# A minibinder for an HTH tetR-type domain-containing protein

The target is an HTH tetR-type domain-containing protein: MTTRKPRQTRAKVTVDTIIEAGFIAVALHGPSGTTTRHIAEIAGVSVGSLYEYFKNKEEIYDAMNHFFVREILDMITELTPTILQLELEPVIEMIFYTFSDLLKKNNDRYLTVLRYAGELQYDKYIPKIEQALMEVIMKYMMHNPKYLKINNLPVITYICINSGIFNVARHLILPNPYISFDEMVQGLTTMIMSYINTEMARSEEH

The starting binder: GVDDLDWDAYDPAEVDDRDELGEYLVALLRGFTEGGPDETRAVLRNLLRRFREADERGELNEYGQSAYLLYQFLYAYYQ

Predicted starting complex, target first:
């Protein structure tokens, strides 16, 4: 009587439960201190059952990274229709605040990934995030073609993407007691807009 | 990736649809990130040559000019 849909659904729920337990275990023990037994106990599965899905804790960490990247991709997809209706400055601010909200979701679940990024080997997933941001940026420029005339557009885009990711993550992981998150977002947005406006003015002289 | 689209059927002189342009751009992005970056670069280089030739003949409409700039941007970013 078992069909592929019920069996796949049950396996998907079990995998998701193990991944969620991985986030909890890493928050409690760090990546080095976490064992597959810790994860299995939190997930409510036997260690043997966990090994049916994952060879070792490193595979679970890889699945945690994929899950986090998927959440970022889903966030970007959800924002895109709104982004296409806005001027650039509010777009930049919306992305920063929405990314911050995602990182704080579920008791700071994803801040744990960023805090331990080296041990979790998260750096190899950054290009997927950059690709997702590039997709929305390119769609925005298709709807706002005035930006396509900017000299050095690839350099500006690289700096804006990477400085935005770094500054949001850094401030959330290691808050500054004298510079609020809002002050950082406002400063960074001003810096980005000033750079873009300067380069637009240069391109219009030609 | 880039193998999923018919690049020869894509005519620089007849670009008139943002949704279709979006499909080609996403294919290139995924080619650079998830696929064969050298193959993707070769496809894009050939596409840019075809757009340059159409531009030199005065055959790019408004959408074609925007597409050309976007493909130049993408080529430079992933070089």
């Amino acid at each position: 009587m078992t069909t592929r849909k019920p069996r796949q659904t049950r396996a998907k729920v079990t995998v998701d439960t193990i991944i969620e337990a991985g986030f909890i275990a890493v928050a409690l023990h760090g990546p080095s201190g976490t064992t597959t037994r810790h994860i299995a106990e939190i997930a409510g599965v036997s260690v043997g059952s966990l090994y049916e899905y994952f060879k070792n804790k490193e595979e679970i960490y890889d699945a945690m990274n994929h899950f986090f990247v998927r959440e970022i991709l889903d966030m970007i997809t959800e924002l895109t229709p709104t982004i296409l209706q806005l001027e650039l400055e509010p777009v930049i601010e919306m992305i920063f605040y929405t990314f911050s909200d995602l990182l704080k979701k579920n008791n700071d679940r994803y801040l744990t990934v960023l805090r331990y990024a080296g041990e979790l080997q998260y750096d190899k997933y950054i290009p997927k995030i950059e690709q997702a941001l590039m997709e929305v940026i390119m769609k925005y420029m298709m709807h706002n073609p005035k930006y396509l005339k900017i000299n050095n557009l690839p350099v500006i885009t690289y700096i804006c993407i990477n400085s935005g990711i770094f500054n949001v993550a850094r401030h959330l992981i290691l808050p500054n007691p004298y510079i609020s998150f809002d002050e950082m977002v406002q400063g960074l947005t001003t810096m980005i807009m000033s750079y873009i406006n300067t380069e637009m003015a240069r391109s219009e002289e030609h | 990736g880039v193998d999923d689209l018919d690049w020869d059927a894509y005519d620089p002189a007849e670009v008139d649809d943002r949704d279709e342009l979006g499909e080609y751009l996403v294919a290139l992005l995924r080619g650079f990130t998830e696929g064969g970056p050298d193959e993707t670069r070769a496809v894009l280089r050939n596409l840019l040559r075809r757009f340059r030739e159409a531009d030199e003949r005065g055959e790019l409409n408004e959408y074609g000019q925007s597409a050309y700039l976007l493909y130049q941007f993408l080529y430079a970013y992933y070089q």

All structures and binding outcomes here are computer predictions, not measurements.

## The two contact helices

Problem: Is predicted binding diminished when the binder carries arginine 18 to lysine and tyrosine 77 to histidine?

Solution: Yes, greatly. The starting design remains the reference, the best design so far, on which each trial builds. Its Arg18, in helix 1, rests against target Met142 and His143. Its Tyr77, in helix 3, hydrogen-bonds to target Glu130 and lies among Met134, Pro154, Thr157 and Tyr158. The variant cannot be placed reliably. A smaller, more polar histidine may suit that largely nonpolar patch poorly, but the trial does not separate the replacements.

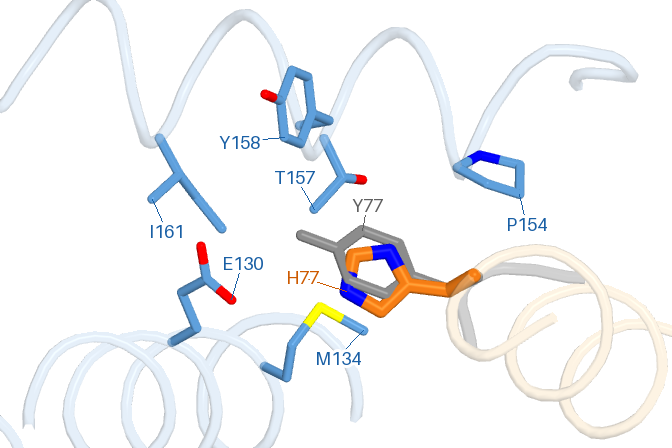
Tyrosine 77 to histidine, with the old side chain gray, the new one orange, and target residues including Glu130, Met134 and Tyr158 blue. The close-ups each come from a single predicted structure, whose polar contacts are dashed; the discussion ignores those that don't recur across predictions.

Problem: Is predicted binding lower or higher after changing leucine 25 to alanine in helix 1?

Solution: Higher, and this variant becomes the reference. Both side chains touch target Met138. Binder Glu34 gains a hydrogen bond to target Gln131, while binder Thr33 and Leu70 lose contact with target Pro127 and Met141, respectively. The smaller residue may let the helix settle more comfortably.

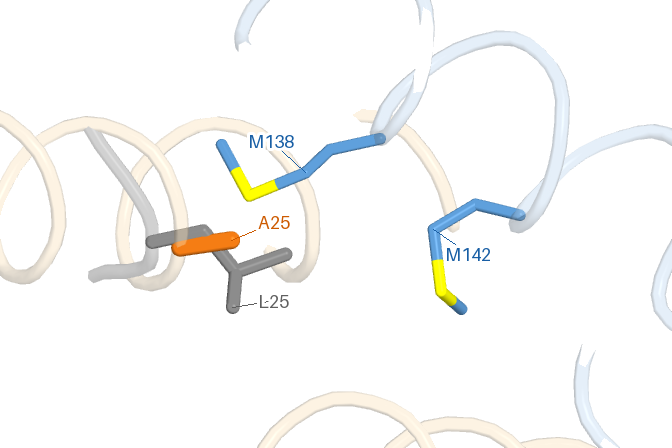
Leucine 25 to alanine, beside target Met138 and Met142.

Problem: After arginine 18 to asparagine and alanine 25 to leucine, is the binder expected to bind more or less avidly?

Solution: Less avidly, it seems, so the reference stays. Binder Arg18 hydrogen-bonds to the backbone of target Met142 and touches His143, whereas Asn18 finds no lasting partner. Leu25 still meets target Met138, but binder Arg30 loses its salt bridge to target Glu135, and binder Glu34 its hydrogen bond. This fits a preference for a small residue at 25, though asparagine may contribute.

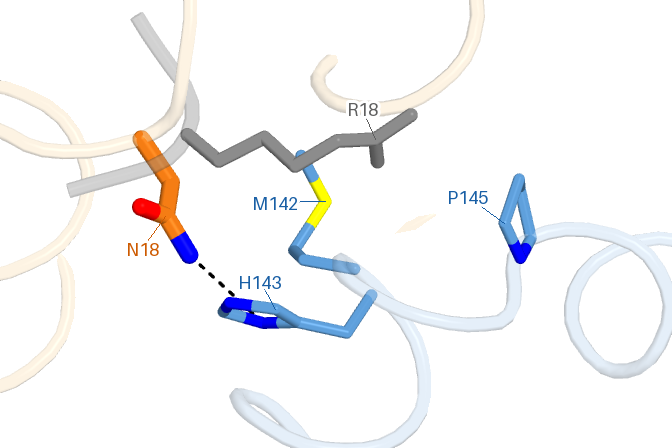
Arginine 18 to asparagine, near target Met142, His143 and Pro145.

Problem: Do serine 66 to tyrosine and tyrosine 77 to methionine, both in helix 3, improve predicted binding?

Solution: No, it is predicted to worsen, and neither is kept. Binder Tyr66 leans on target Pro145 and Leu148, which serine only grazes. Binder Met77 retains target Met134, Pro154 and Thr157 but loses Tyr158. Giving up the aromatic ring at 77 is a plausible cost.

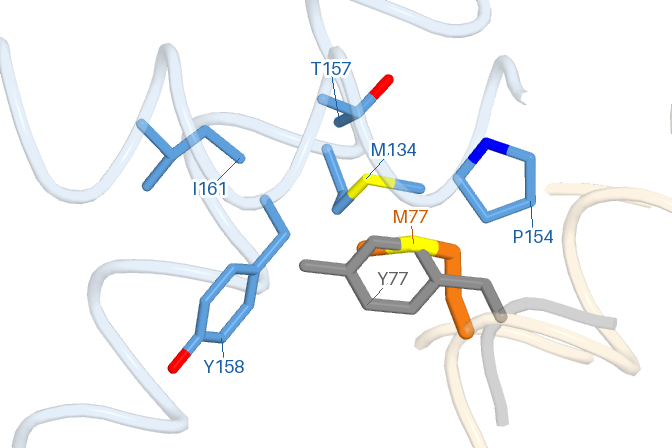
Tyrosine 77 to methionine, among target Met134, Pro154, Thr157 and Tyr158.

## Around target Met134 and Met138

Problem: Do leucine 29 to histidine and threonine 33 to arginine, in helix 1, damage the modelled interface?

Solution: Yes, predicted binding suffers, and the reference stands. Binder Leu29 nestles among target Gln131, Met134, Glu135 and Met138; histidine loses Glu135. Binder Arg33 trades threonine's hydrogen bond to target Gln131 for a salt bridge with Glu130. Polar links also appear elsewhere, while binder Ala76 leaves target Pro154. Perhaps the new links cannot repay the cost of putting polar histidine against methionines.

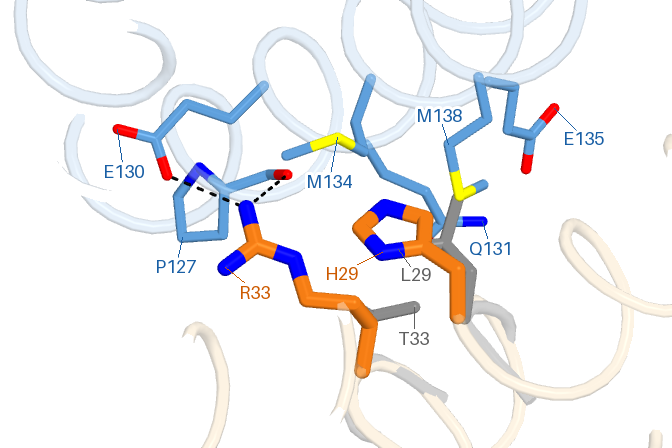
Leucine 29 to histidine and threonine 33 to arginine, with target Glu130, Gln131, Met134 and Met138.

Problem: Is predicted binding diminished with alanine 25 to isoleucine and leucine 29 to histidine?

Solution: Yes, diminished, and both are dropped. Binder Ile25 reaches target Met142 as well as Met138, and His29 keeps leucine's neighbors. However, binder Leu74 and Ala76 lose target Met138 and Pro154, respectively, suggesting that helix 3 is disturbed. Both His29 variants fare worse, although neither isolates it.

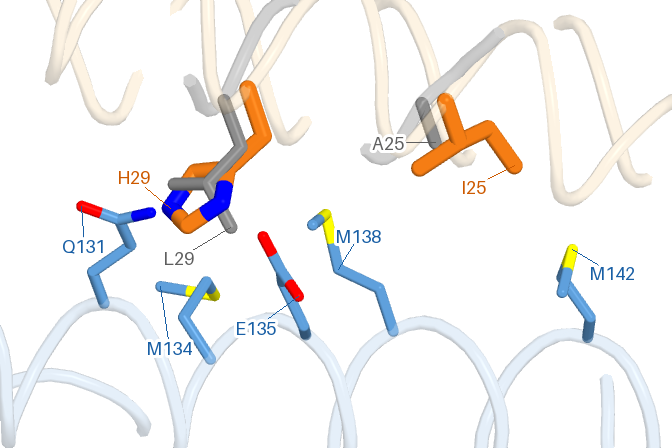
Alanine 25 to isoleucine and leucine 29 to histidine, facing target Met134, Met138 and Met142.

Problem: Is predicted binding lower or higher after changing tyrosine 78 to lysine, near the binder's end?

Solution: Neither; it is essentially the same, so the reference stays. Tyr78 only brushes target Met134, and lysine makes no persistent contact. Some helix 1 contacts shift, but this position appears peripheral.

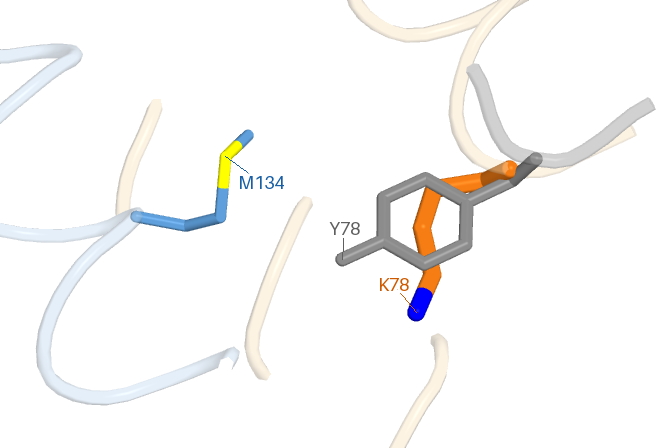
Tyrosine 78 to lysine, near target Met134.

Problem: After serine 66 to glutamine and leucine 70 to tyrosine, is the binder expected to bind more or less avidly?

Solution: Less avidly, it seems, and neither is kept. Binder Gln66 meets target Pro145. Leu70 touches target Met138, Met142 and Leu148, while tyrosine exchanges Met142 for Met141. Binder Leu29 and Leu74 both lose target Met138, so the larger ring may disrupt the packing around that methionine.

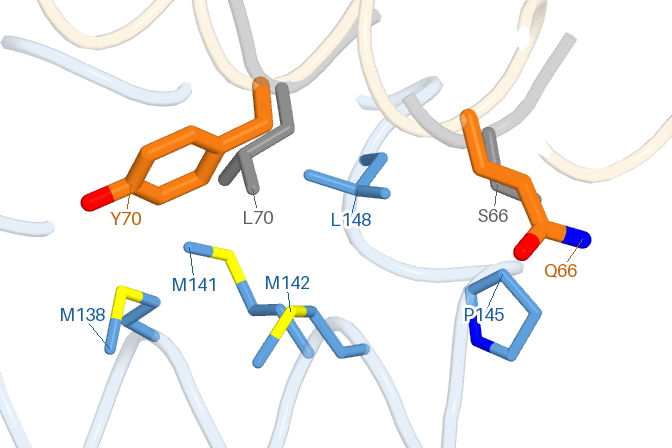
Serine 66 to glutamine and leucine 70 to tyrosine, with target Met138, Met141, Pro145 and Leu148.

## Helix 3 and the surface around target Met142

Problem: Do arginine 18 to proline and leucine 69 to arginine improve predicted binding?

Solution: No, it stays about the same, and the reference is unchanged. Binder Pro18 cannot donate arginine's hydrogen bond but touches target Met142 and His143, and binder Asp19 gains a hydrogen bond to that histidine. Arg69 keeps leucine's contact with target Leu148 and adds Lys149; its long aliphatic stem may stand in for leucine.

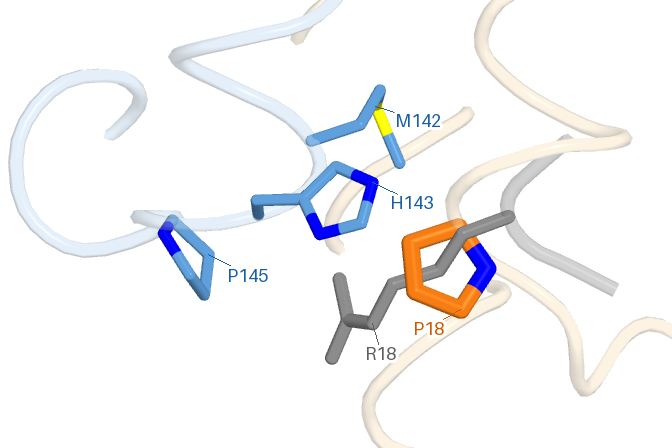
Arginine 18 to proline, beside target Met142, His143 and Pro145.

Problem: Do leucine 70 to aspartate and phenylalanine 73 to asparagine damage the modelled interface?

Solution: Yes, predicted binding suffers severely, and both are discarded. In the reference, Leu70 and Phe73 together cover a largely nonpolar target surface, with the ring against Met134, Met141, Leu153, Pro154 and Thr157. No dependable arrangement emerges for the variant. Burying a charge and an amide there probably means shedding water without gaining polar partners.

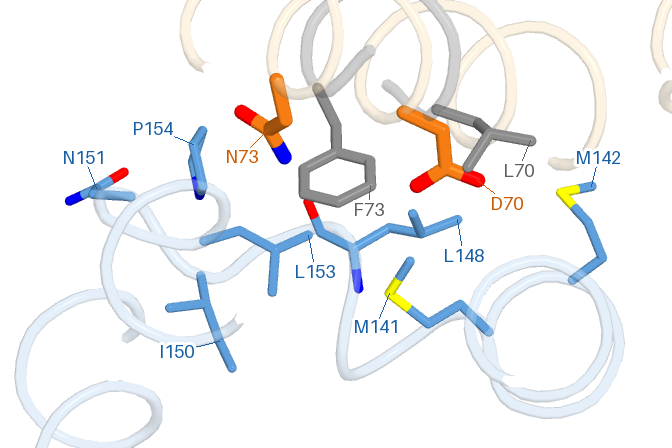
Leucine 70 to aspartate and phenylalanine 73 to asparagine, laid onto the earlier design's pose near target Met141, Leu148 and Leu153.

Problem: Is predicted binding diminished with tyrosine 63 to leucine and tyrosine 71 to phenylalanine?

Solution: No, it is enhanced, and this variant becomes the reference. Neither helix 3 position touches the target consistently, before or after, so the contacts do not explain the gain. An effect on the binder's own packing is possible.

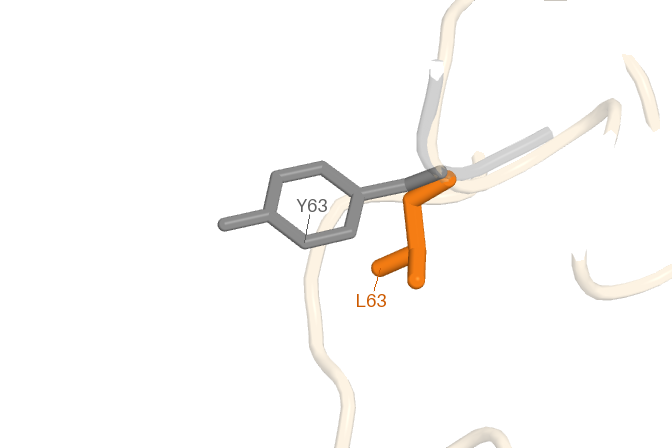
Tyrosine 63 to leucine, with no target residue close enough to be drawn.

Problem: Is predicted binding lower or higher after leucine 70 to glutamate and phenylalanine 73 to tyrosine?

Solution: Much lower, so the reference stays. The original pair lies against the target's methionines and leucines, while the variant has no trustworthy placement. A negative charge at 70 again accompanies a large loss, which makes it a suspect, although the added hydroxyl at 73 could also matter.

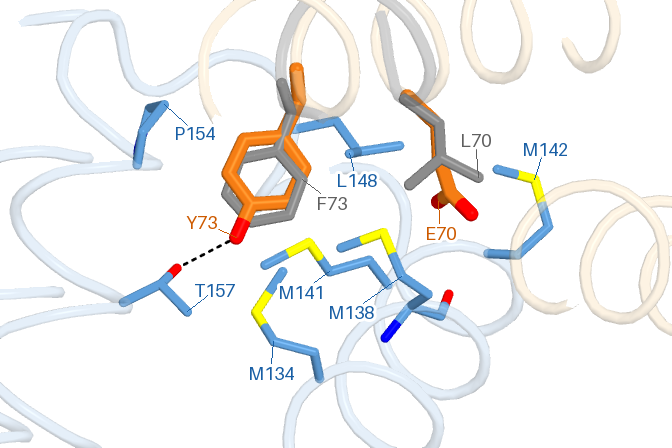
Leucine 70 to glutamate and phenylalanine 73 to tyrosine, with target Met134, Met138, Met141 and Leu148.

Problem: After leucine 21 to valine and glycine 22 to isoleucine, in helix 1, is the binder expected to bind more or less avidly?

Solution: More avidly, it seems, and both enter the reference. Val21 preserves leucine's contact with target Met142. Gly22 hardly reaches that methionine, whereas isoleucine lies against both it and target Lys139. Binder Arg18 also gains a hydrogen bond to target His143, and binder Ser66 settles against Met142. Filling the space beside glycine plausibly helps, but the replacements are only tested together.

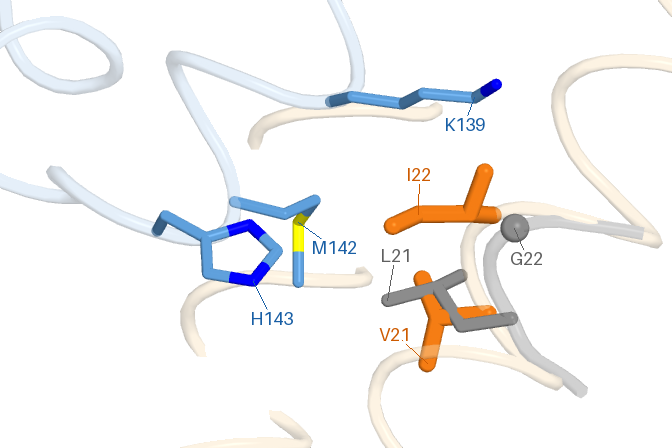
Leucine 21 to valine and glycine 22 to isoleucine, beside target Lys139, Met142 and His143.

## The rim and the aromatic contacts

Problem: Does changing tyrosine 78 to glutamine improve predicted binding?

Solution: No, it stays about the same, and tyrosine is retained. The glancing contact with target Met134 disappears, and binder Glu34 no longer rests against target Gln131. As with lysine, little seems to depend on this ring.

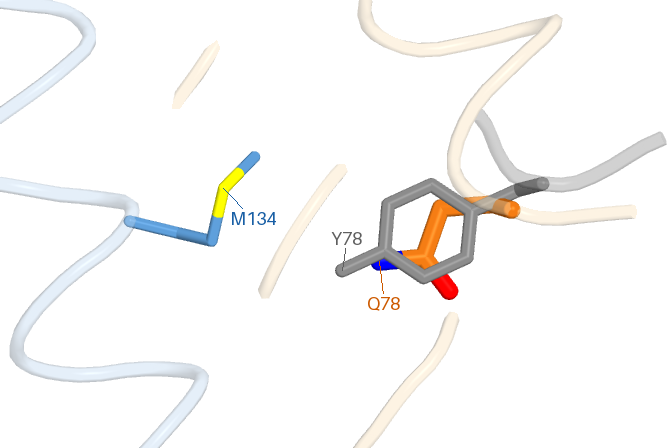
Tyrosine 78 to glutamine, near target Met134.

Problem: Do serine 66 to tryptophan and leucine 69 to asparagine damage the modelled interface?

Solution: No, predicted binding holds about level, and the reference stays. Binder Trp66 keeps serine's contact with target Met142 and adds Pro145, while Asn69 still meets target Leu148. These positions may be permissive, or the effects may cancel.

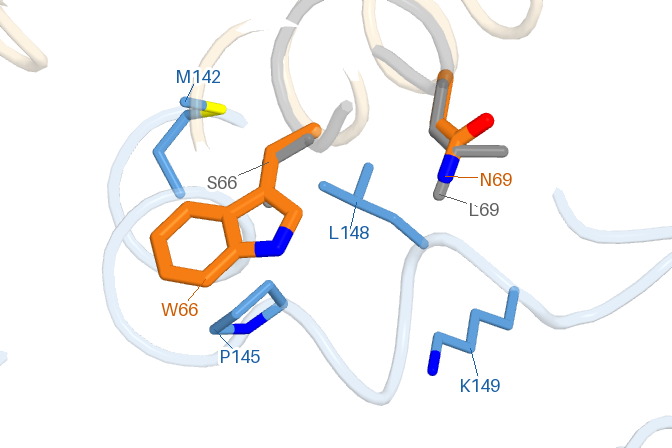
Serine 66 to tryptophan and leucine 69 to asparagine, with target Met142, Pro145 and Leu148.

Problem: Is predicted binding diminished with arginine 18 to serine?

Solution: No, it is essentially undiminished, though the reference keeps arginine. Serine gives up the contacts with target Met142 and His143, hydrogen bond included, while binder Ile22 gains target Met138. This single replacement suggests that Arg18 is dispensable in this reference.

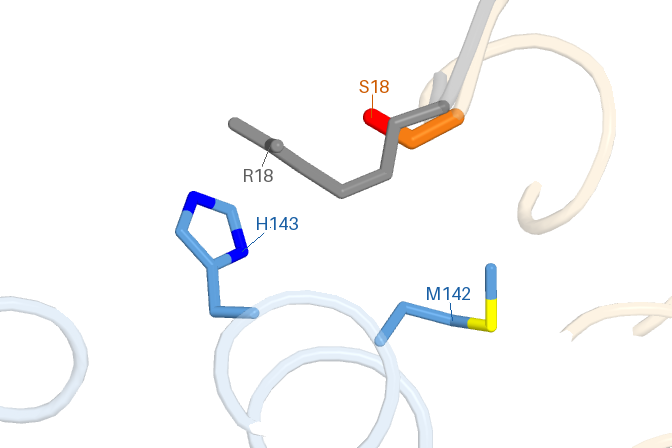
Arginine 18 to serine, beside target Met142 and His143.

Problem: Is predicted binding lower or higher after arginine 30 to histidine and phenylalanine 73 to alanine?

Solution: Neither; it is essentially the same, and the reference stands. Binder His30 trades arginine's salt bridge with target Glu135 for a hydrogen bond to Gln131. Ala73 loses the ring's broad contact and merely skims target Leu153 and Pro154. The contacts do not explain why this costs so little. The result does strengthen the suspicion that charge at 70 drives the large losses when 70 and 73 change together.

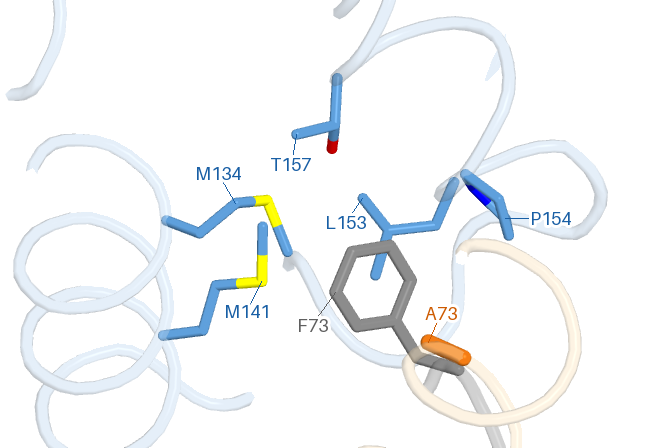
Phenylalanine 73 to alanine, among target Met134, Met141, Leu153, Pro154 and Thr157.

Problem: After valine 26 to glutamate and serine 66 to tyrosine, is the binder expected to bind more or less avidly?

Solution: Apparently neither, so the reference is unchanged. Binder Val26 touches target Glu135; glutamate brings a like charge close to it but forms a salt bridge with target Lys139. Binder Arg30 loses its own bridge, while Tyr66 extends from target Met142 to Pro145 and Leu148. Gains and losses may balance.

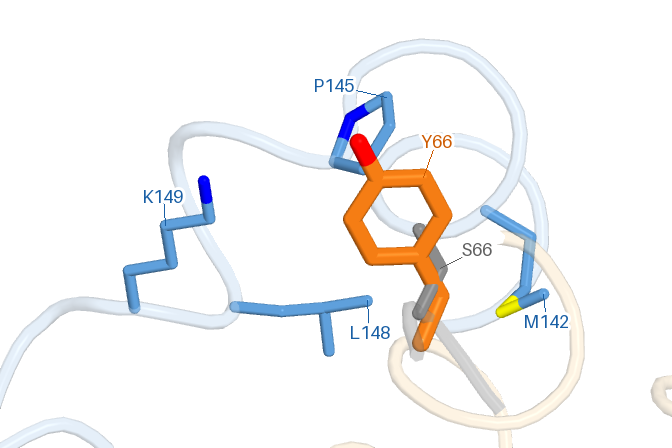
Serine 66 to tyrosine, near target Met142, Pro145, Leu148 and Lys149.

## The whole interface

The best design of the series carries leucine 21 to valine, glycine 22 to isoleucine, leucine 25 to alanine, tyrosine 63 to leucine and tyrosine 71 to phenylalanine. It is predicted to bind far better than the start, with a confidently modelled interface.

Its sequence: GVDDLDWDAYDPAEVDDRDEVIEYAVALLRGFTEGGPDETRAVLRNLLRRFREADERGELNELGQSAYLLFQFLYAYYQ

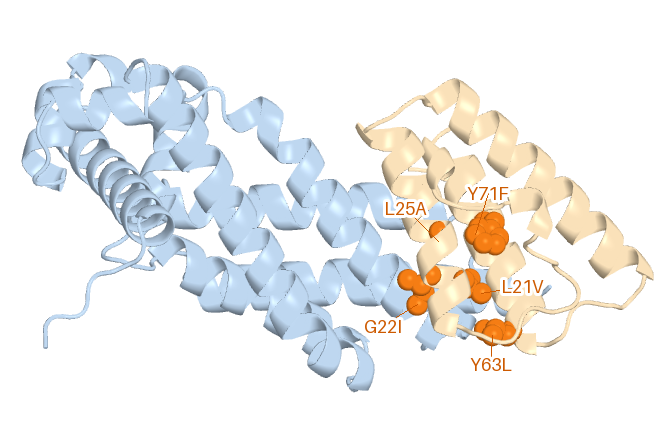
The whole final complex, with the target pale blue, the binder pale orange, and side chains that differ from the start as orange spheres.

The predictions favor a binder that covers target Met134, Met138, Met141 and Met142 with nonpolar side chains of fitting size. On binder helix 1, that means a small Ala25, Val21 paired with Ile22, and probably Leu29. On helix 3, it means Leu70 and an aromatic Tyr77 reaching target Tyr158, though the evidence for both comes from paired replacements. Away from the contact surface, Leu63 and Phe71 are favored together.

Binder positions 18, 66, 69 and 78 accept varied side chains in at least some combinations, and even Phe73 can give way to alanine alongside His30. Extra salt bridges do not guarantee better predicted binding. The predictions argue most strongly against an acidic residue at 70 paired with a more polar one at 73. They also disfavor leucine at 25 and, more tentatively, histidine at 29, tyrosine at 70 and the loss of tyrosine at 77.